Designing a nanobody against a plasmid stabilization protein

The target is a plasmid stabilization protein from Bacillota, or possibly one domain of it: MVMQNVNLAYKLIYRKEAVKFLAKQEKEVQERIAIALKGLLYIPPQGDIKKMRGHQGLYRLRVGTYRILFRIDHHEQMIYIEAIGNRGDVY

The starting nanobody, numbered sequentially rather than by an antibody scheme: EVQLVESGGGLVQPGGSLTLSCAASGSISSILITAWYRQAPGKKRELVAGIDDDGDTFYMDSVKGRFTISRDNAKNSVYLQMNSLRAEDTAVYYCAAFVTVPSLLPLYWGQGTLVTVSS

Modelled complex:
Amino acid sequence: MVMQNVNLAYKLIYRKEAVKFLAKQEKEVQERIAIALKGLLYIPPQGDIKKMRGHQGLYRLRVGTYRILFRIDHHEQMIYIEAIGNRGDVY
Amino acid sequence: EVQLVESGGGLVQPGGSLTLSCAASGSISSILITAWYRQAPGKKRELVAGIDDDGDTFYMDSVKGRFTISRDNAKNSVYLQMNSLRAEDTAVYYCAAFVTVPSLLPLYWGQGTLVTVSS
Repeated sequence: MVMQNVNLAYKLIYRKEAVKFLAKQEKEVQERIAIALKGLLYIPPQGDIKKMRGHQGLYRLRVGTYRILFRIDHHEQMIYIEAIGNRGDVY
Repeated sequence: EVQLVESGGGLVQPGGSLTLSCAASGSISSILITAWYRQAPGKKRELVAGIDDDGDTFYMDSVKGRFTISRDNAKNSVYLQMNSLRAEDTAVYYCAAFVTVPSLLPLYWGQGTLVTVSS
């Protein structure tokens, strides 16, 4: 069953500026980032993910030259997309 | 579960005007940004204008002062008023919606509407 590999209890929540950045990209970039964000909902989460040193609970998902900063709230089952940008722009 | 339907495209002379509309249905309360894109033959799809859920707007430089994006919440519709049209504005125009609560993808597209500016 295809649905058993996706954690349907978790939801993605975007900061408005992250969505504005995504909206300004070319369609191909938007689709690549959207697919990568979908990967965060898999069990286990998929993608080039690293925990950010010095920032409690903050993770980075790498997509080519782009970086996505996110936090996971396991109690509320939320993934907060804090920033999307080019490398160097999201630190 | 957001559906977008564009309309209002057509043939117009340089210097003319046209209004595009994008009607949204489905889970429309999840929409953070509605935006217009365009794709001319042989070119990549590019952002034209967007409007967020607070009513803040943004535009590509080449359309500022000529195009206006607006929203009518009663009709669940977003409009692109295009004035002072030029040959380089010829393209298929697409509406897109960016959402906060996923059905697995953060964005939805309409089917596109053709705008032709020719003398």

All structures and binding outcomes here are computed predictions, not laboratory measurements.

1. L105M replaces a CDR3 leucine that makes no consistent contact with the target. What does it do to binding? It leaves predicted binding about unchanged. Met105 reaches target Leu22, but binder Arg45, Phe98 and Leu107 each give up a contact, which may cancel the gain. The starting nanobody remains the template, the best design so far and the basis for the next variant.

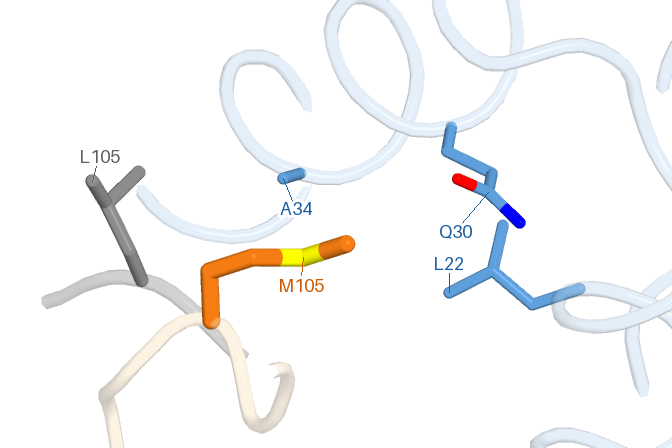
L105M near target Leu22, Gln30 and Ala34, with the old side chain gray, the new one orange and target residues blue. The close-ups each come from a single predicted structure, whose polar contacts are dashed; the text follows the consensus of the predictions, so the two can differ.

2. L107N puts a polar amide in place of a CDR3 leucine resting against target Gln30. Does the variant bind better or worse than the template? Worse, by prediction, so it is dropped. No reliable pose emerges, and lost packing by the leucine is only a possible explanation.

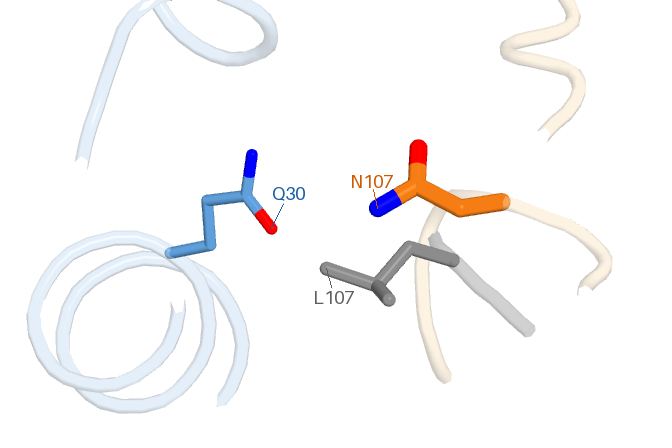
L107N beside target Gln30.

3. I33V+T100Q shortens a CDR1 residue lying against target Val19 and Lys20, and lengthens a CDR3 residue that only grazes the target strand at Leu12, Ile13 and Tyr14. Is this an affinity-maturing change? Yes, predicted affinity improves, and the variant becomes the template. Val33 still touches target Val19, while Gln100 lies along target Ile13 and Tyr14 and hydrogen-bonds to the Tyr14 backbone. Binder Phe58 and Ser103 also gain contacts. The glutamine's reach plausibly helps, though neither substitution is tested alone.

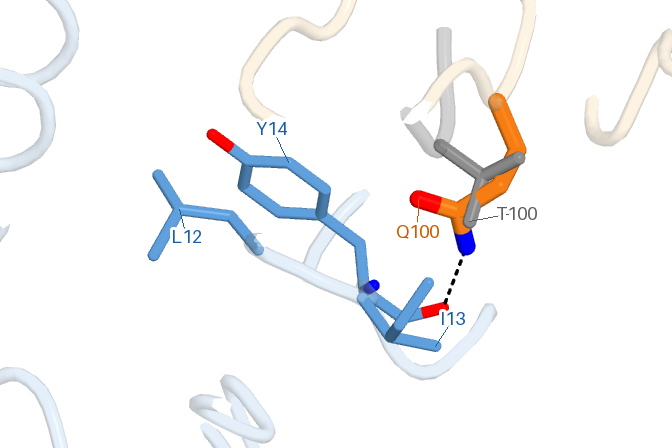
T100Q beside target Leu12, Ile13 and Tyr14.

4. D53K+F58Y+L105I alters three binder contacts: Asp53 forms a salt bridge with target Lys16, Phe58 covers target Lys20, Ala23 and Lys24, and Leu105 now meets target Tyr14 and Val19. Is binding stronger or weaker? Much weaker in the prediction, and the template stays. The complex cannot be modelled with confidence, but turning an acid into a lysine beside target Lys16 probably trades attraction for repulsion.

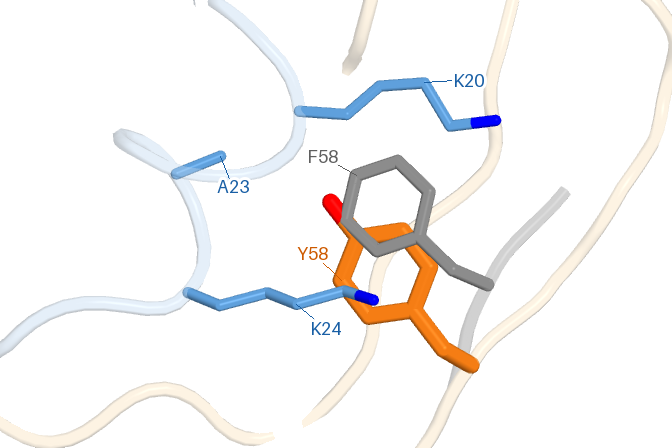
F58Y beside target Lys20, Ala23 and Lys24.

5. Q100N+P102G+P106L changes CDR3 at the glutamine on target Ile13 and Tyr14, a proline touching target Lys11, and a proline with no lasting contact. What happens to binding? It is predicted to suffer, so the variant is set aside. Asn100 still touches target Tyr14 but loses Ile13 and the backbone hydrogen bond, and Gly102 lets go of target Lys11. The shorter amide may not reach, and removing both prolines may loosen the loop.

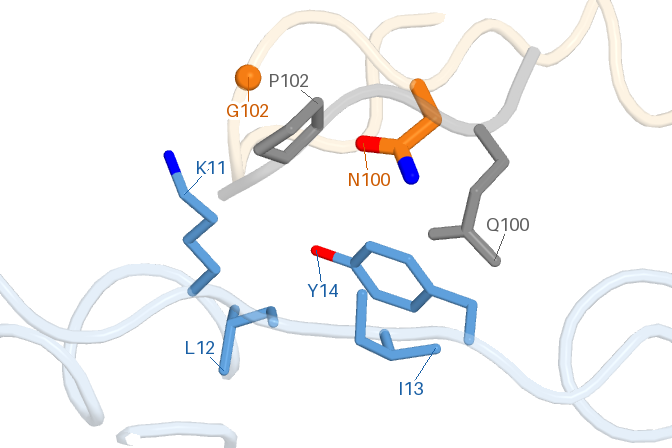
Q100N+P102G along target Lys11, Leu12, Ile13 and Tyr14.

6. F58Q+P102L+S103M replaces the CDR2 ring on target Lys20, Ala23 and Lys24, the proline on target Lys11, and a serine hydrogen-bonded to the backbone of target Tyr10. Does it bind better or worse? Far worse, as computed, and the template holds. Losing the aromatic surface could matter, but without a dependable pose the cause stays open.

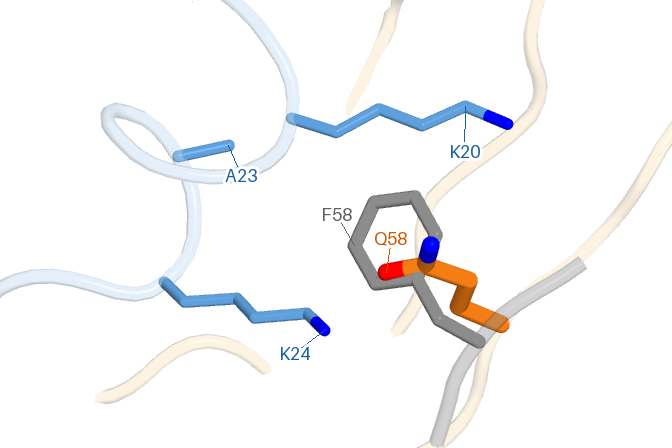
F58Q beside target Lys20, Ala23 and Lys24.

7. L32V+D53W+Q100F trims a CDR1 leucine that brushes target Tyr14, Lys16 and Val19, and puts aromatics in place of the partners of target Lys16 and the Tyr14 backbone. Does this mature affinity? No, predicted affinity erodes sharply, and nothing is kept. The binding geometry is uncertain, but tryptophan cannot form the salt bridge, nor phenylalanine the side-chain hydrogen bond, and both losses may contribute.

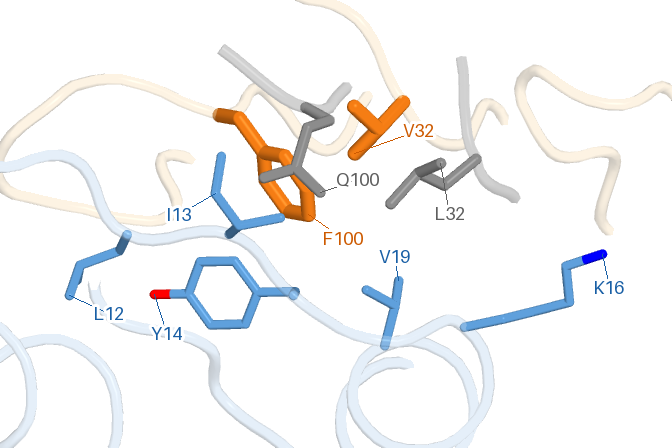
L32V+Q100F near target Leu12, Ile13, Tyr14, Lys16 and Val19.

8. L104G removes a CDR3 side chain that only skims target Tyr14 and Lys38. Stronger or weaker? Neither; predicted binding is about equal, and the template is unchanged. Gly104 lightly touches target Leu12 and Tyr14, while binder Pro102 gains a backbone hydrogen bond to target Leu12 and binder Ser103 loses its bond to target Tyr10. The leucine apparently contributes little.

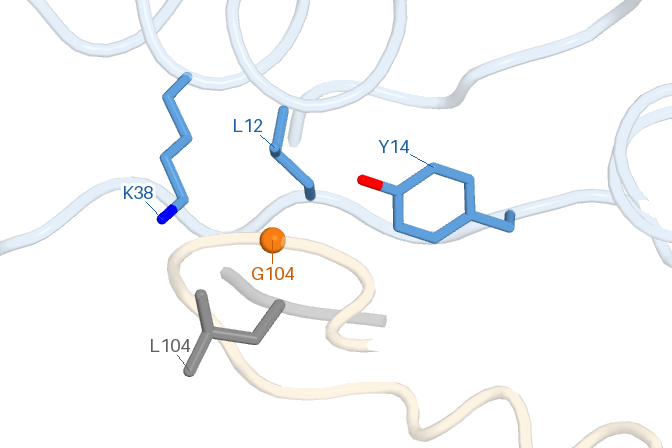
L104G near target Leu12, Tyr14 and Lys38.

9. L104D puts an acid in place of that same leucine near target Tyr14 and Lys38. What does it do to binding? It enhances predicted binding and joins the template. Asp104 forms a salt bridge with target Lys38, and binder Gln100 and Pro102 gain hydrogen bonds to the backbone of target Leu12. Since simply removing the leucine is neutral, the charge pair is the likely source of the gain.

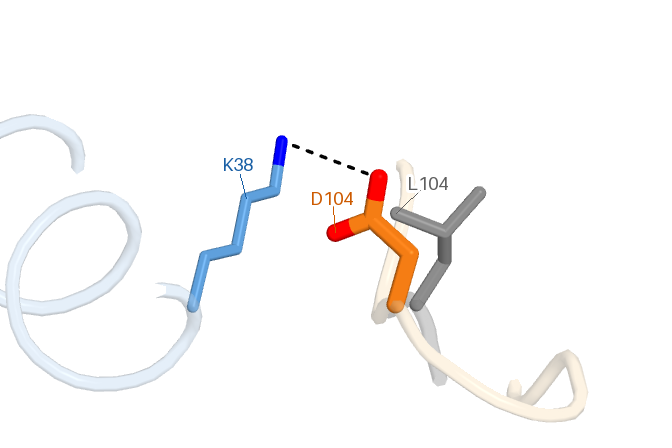
L104D beside target Lys38.

10. I28T+F98Y changes a CDR1 isoleucine with no regular target contact and adds a hydroxyl to the CDR3 ring on target Val19 and Ala23. Is binding better or worse than the template's? It is predicted to be worse, and the pair is dropped. Tyr98 keeps the packing and adds a hydrogen bond to target Gln30, so the contacts do not explain the decline.

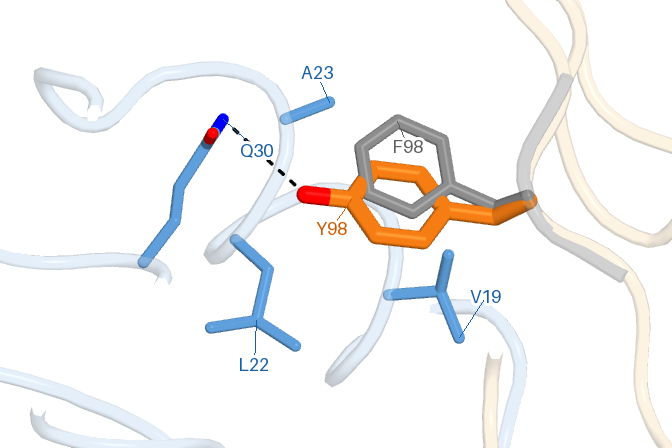
F98Y near target Val19, Leu22, Ala23 and Gln30.

11. F58W enlarges the CDR2 ring that now rests on target Lys20 and Ala23. Would this count as affinity maturation? No, computed affinity falls, and the phenylalanine stays. Trp58 keeps target Lys20 but loses Ala23, suggesting that the larger ring fits this face of the helix less well.

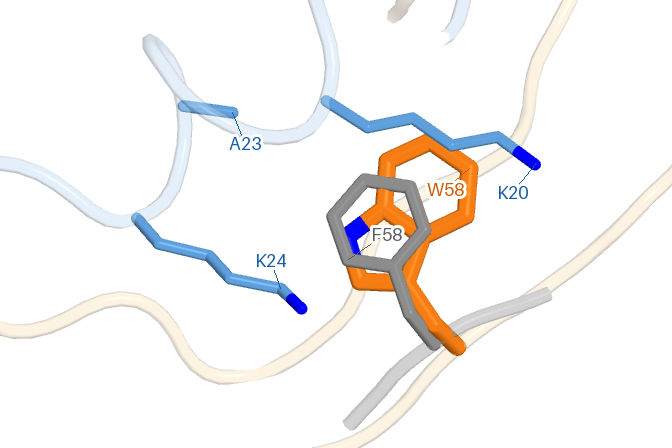
F58W beside target Lys20, Ala23 and Lys24.

12. D104M+L107H replaces the acid paired with target Lys38 and a leucine that now just grazes target Gln30. Stronger or weaker? Predicted binding is much weaker, so the template stands. Met104 touches target Leu12, Lys38 and Leu41, and His107 remains marginal. The salt bridge is gone, as are hydrogen bonds from binder Gln100 and Ser103 to the target backbone. Extra nonpolar contact seems a poor substitute for them.

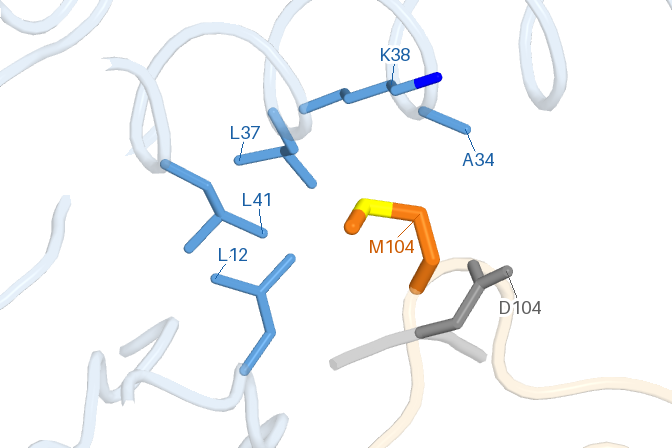
D104M near target Leu12, Ala34, Leu37, Lys38 and Leu41.

13. D54W+F58Y replaces a CDR2 acid paired with target Lys16 and the ring on target Lys20 and Ala23. What is the effect on binding? Modelled binding is severely impaired, and the variant is discarded. Trp54 finds no stable partner, Tyr58 loses target Ala23, and binder Asp52 and Asp53 lose their salt bridges too. Although binder Asp56 picks up target Lys16, disruption of the acidic cluster probably contributes to the loss.

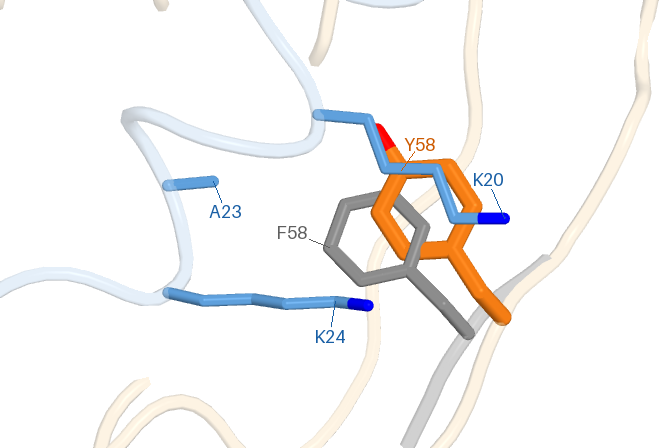
F58Y, from D54W+F58Y, beside target Lys20, Ala23 and Lys24.

14. S103G+D104L removes the serine bonded to the backbone of target Tyr10 and returns the partner of target Lys38 to leucine. Better or worse? Worse, the prediction says, and neither is kept. Leu104 touches the lysine without pairing with its charge, Gly103 makes only glancing contact, and the hydrogen bonds to target Leu12 disappear. This again suggests that the acid matters, though the serine may as well.

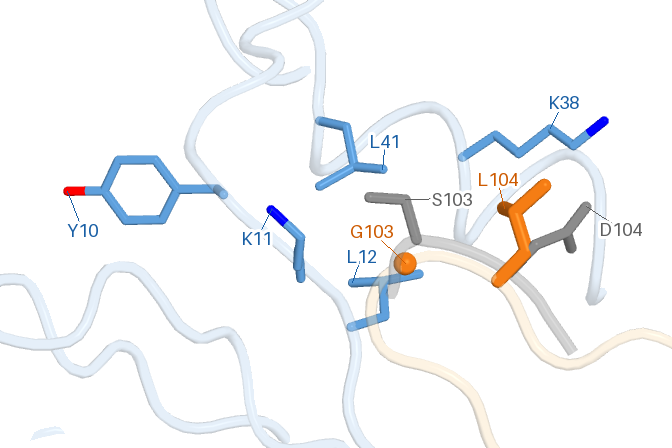
S103G+D104L near target Tyr10, Lys11, Leu12, Lys38 and Leu41.

15. F98Y+V99A+P106A adds a hydroxyl to the ring on target Val19 and Ala23, and puts alanines at two CDR3 positions with no persistent target contact. Does it mature affinity? Yes, predicted affinity rises, and this becomes the template. Tyr98 hydrogen-bonds to target Gln30, binder Ser103 takes over from Pro102 in pairing with the backbone of target Leu12, and binder Asp104 gains a hydrogen bond to target Tyr14. Variant 10 makes the same Gln30 bond yet fares worse, so the accompanying substitutions seem to matter. Perhaps the alanines let the loop settle against the strand, or I28T carries its own cost.

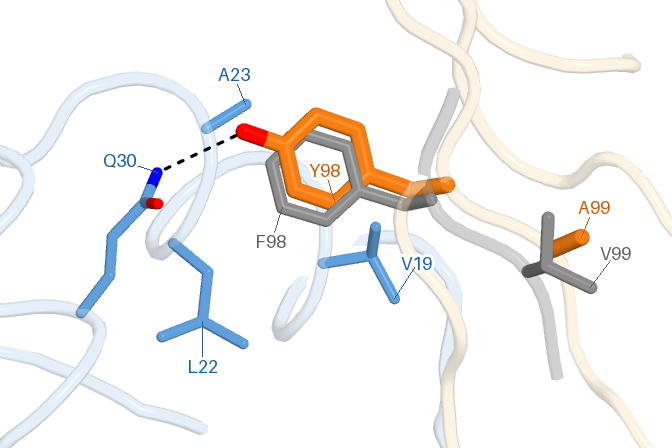
F98Y+V99A near target Val19, Leu22, Ala23 and Gln30.

16. V33K+D52E+Y98L changes the valine on target Val19 and Lys20, an acid paired with that lysine, and the tyrosine meeting target Val19, Ala23 and Gln30. Stronger or weaker? Binding is expected to be far weaker, and the template is retained. No trustworthy pose is found, but a new lysine beside target Lys20 and the loss of an aromatic ring are plausible causes.

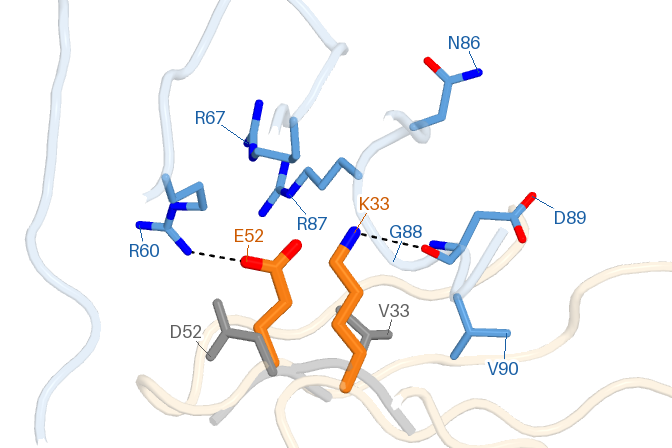
V33K+D52E, with the old binder laid onto the new pose, near target Arg60, Arg67 and Asn86 through Val90.

The best design is variant 15, which carries I33V+F98Y+V99A+T100Q+L104D+P106A and is predicted, with a confidently modelled interface, to bind far better than the starting nanobody: EVQLVESGGGLVQPGGSLTLSCAASGSISSILVTAWYRQAPGKKRELVAGIDDDGDTFYMDSVKGRFTISRDNAKNSVYLQMNSLRAEDTAVYYCAAYAQVPSDLALYWGQGTLVTVSS

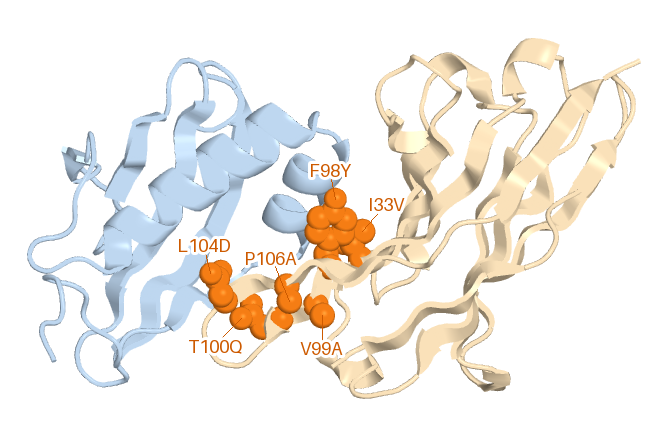
The whole final complex, with the target pale blue, the binder pale orange and side chains that differ from the start as orange spheres.

Against the target helix, the predictions favor acids for the lysines and well-fitted nonpolar side chains for the surface between them. Binder Asp53 and Asp54 pair with target Lys16, and binder Asp52 and Asp56 with target Lys20. The binder's small Val33 and aromatic Phe58 and Tyr98 cover the patch around target Val19 and Ala23, with phenylalanine preferred to tryptophan at position 58. Framework residues Tyr37, Lys44 and Leu47 meet target Ala23, Glu26 and Lys24 respectively, though their importance is untested.

Along the target strand, the predictions favor a CDR3 that hydrogen-bonds to the exposed backbone, here through the long amide of Gln100 and the backbone of Ser103, with binder Leu105 resting on target Tyr14. The clearest single gain comes from an aspartate at binder position 104, facing target Lys38. The predictions argue against exchanging these polar partners for hydrophobic bulk, placing positive charge near target Lys16 or Lys20, and removing the rings at binder positions 58 and 98, although these warnings rest largely on combined substitutions.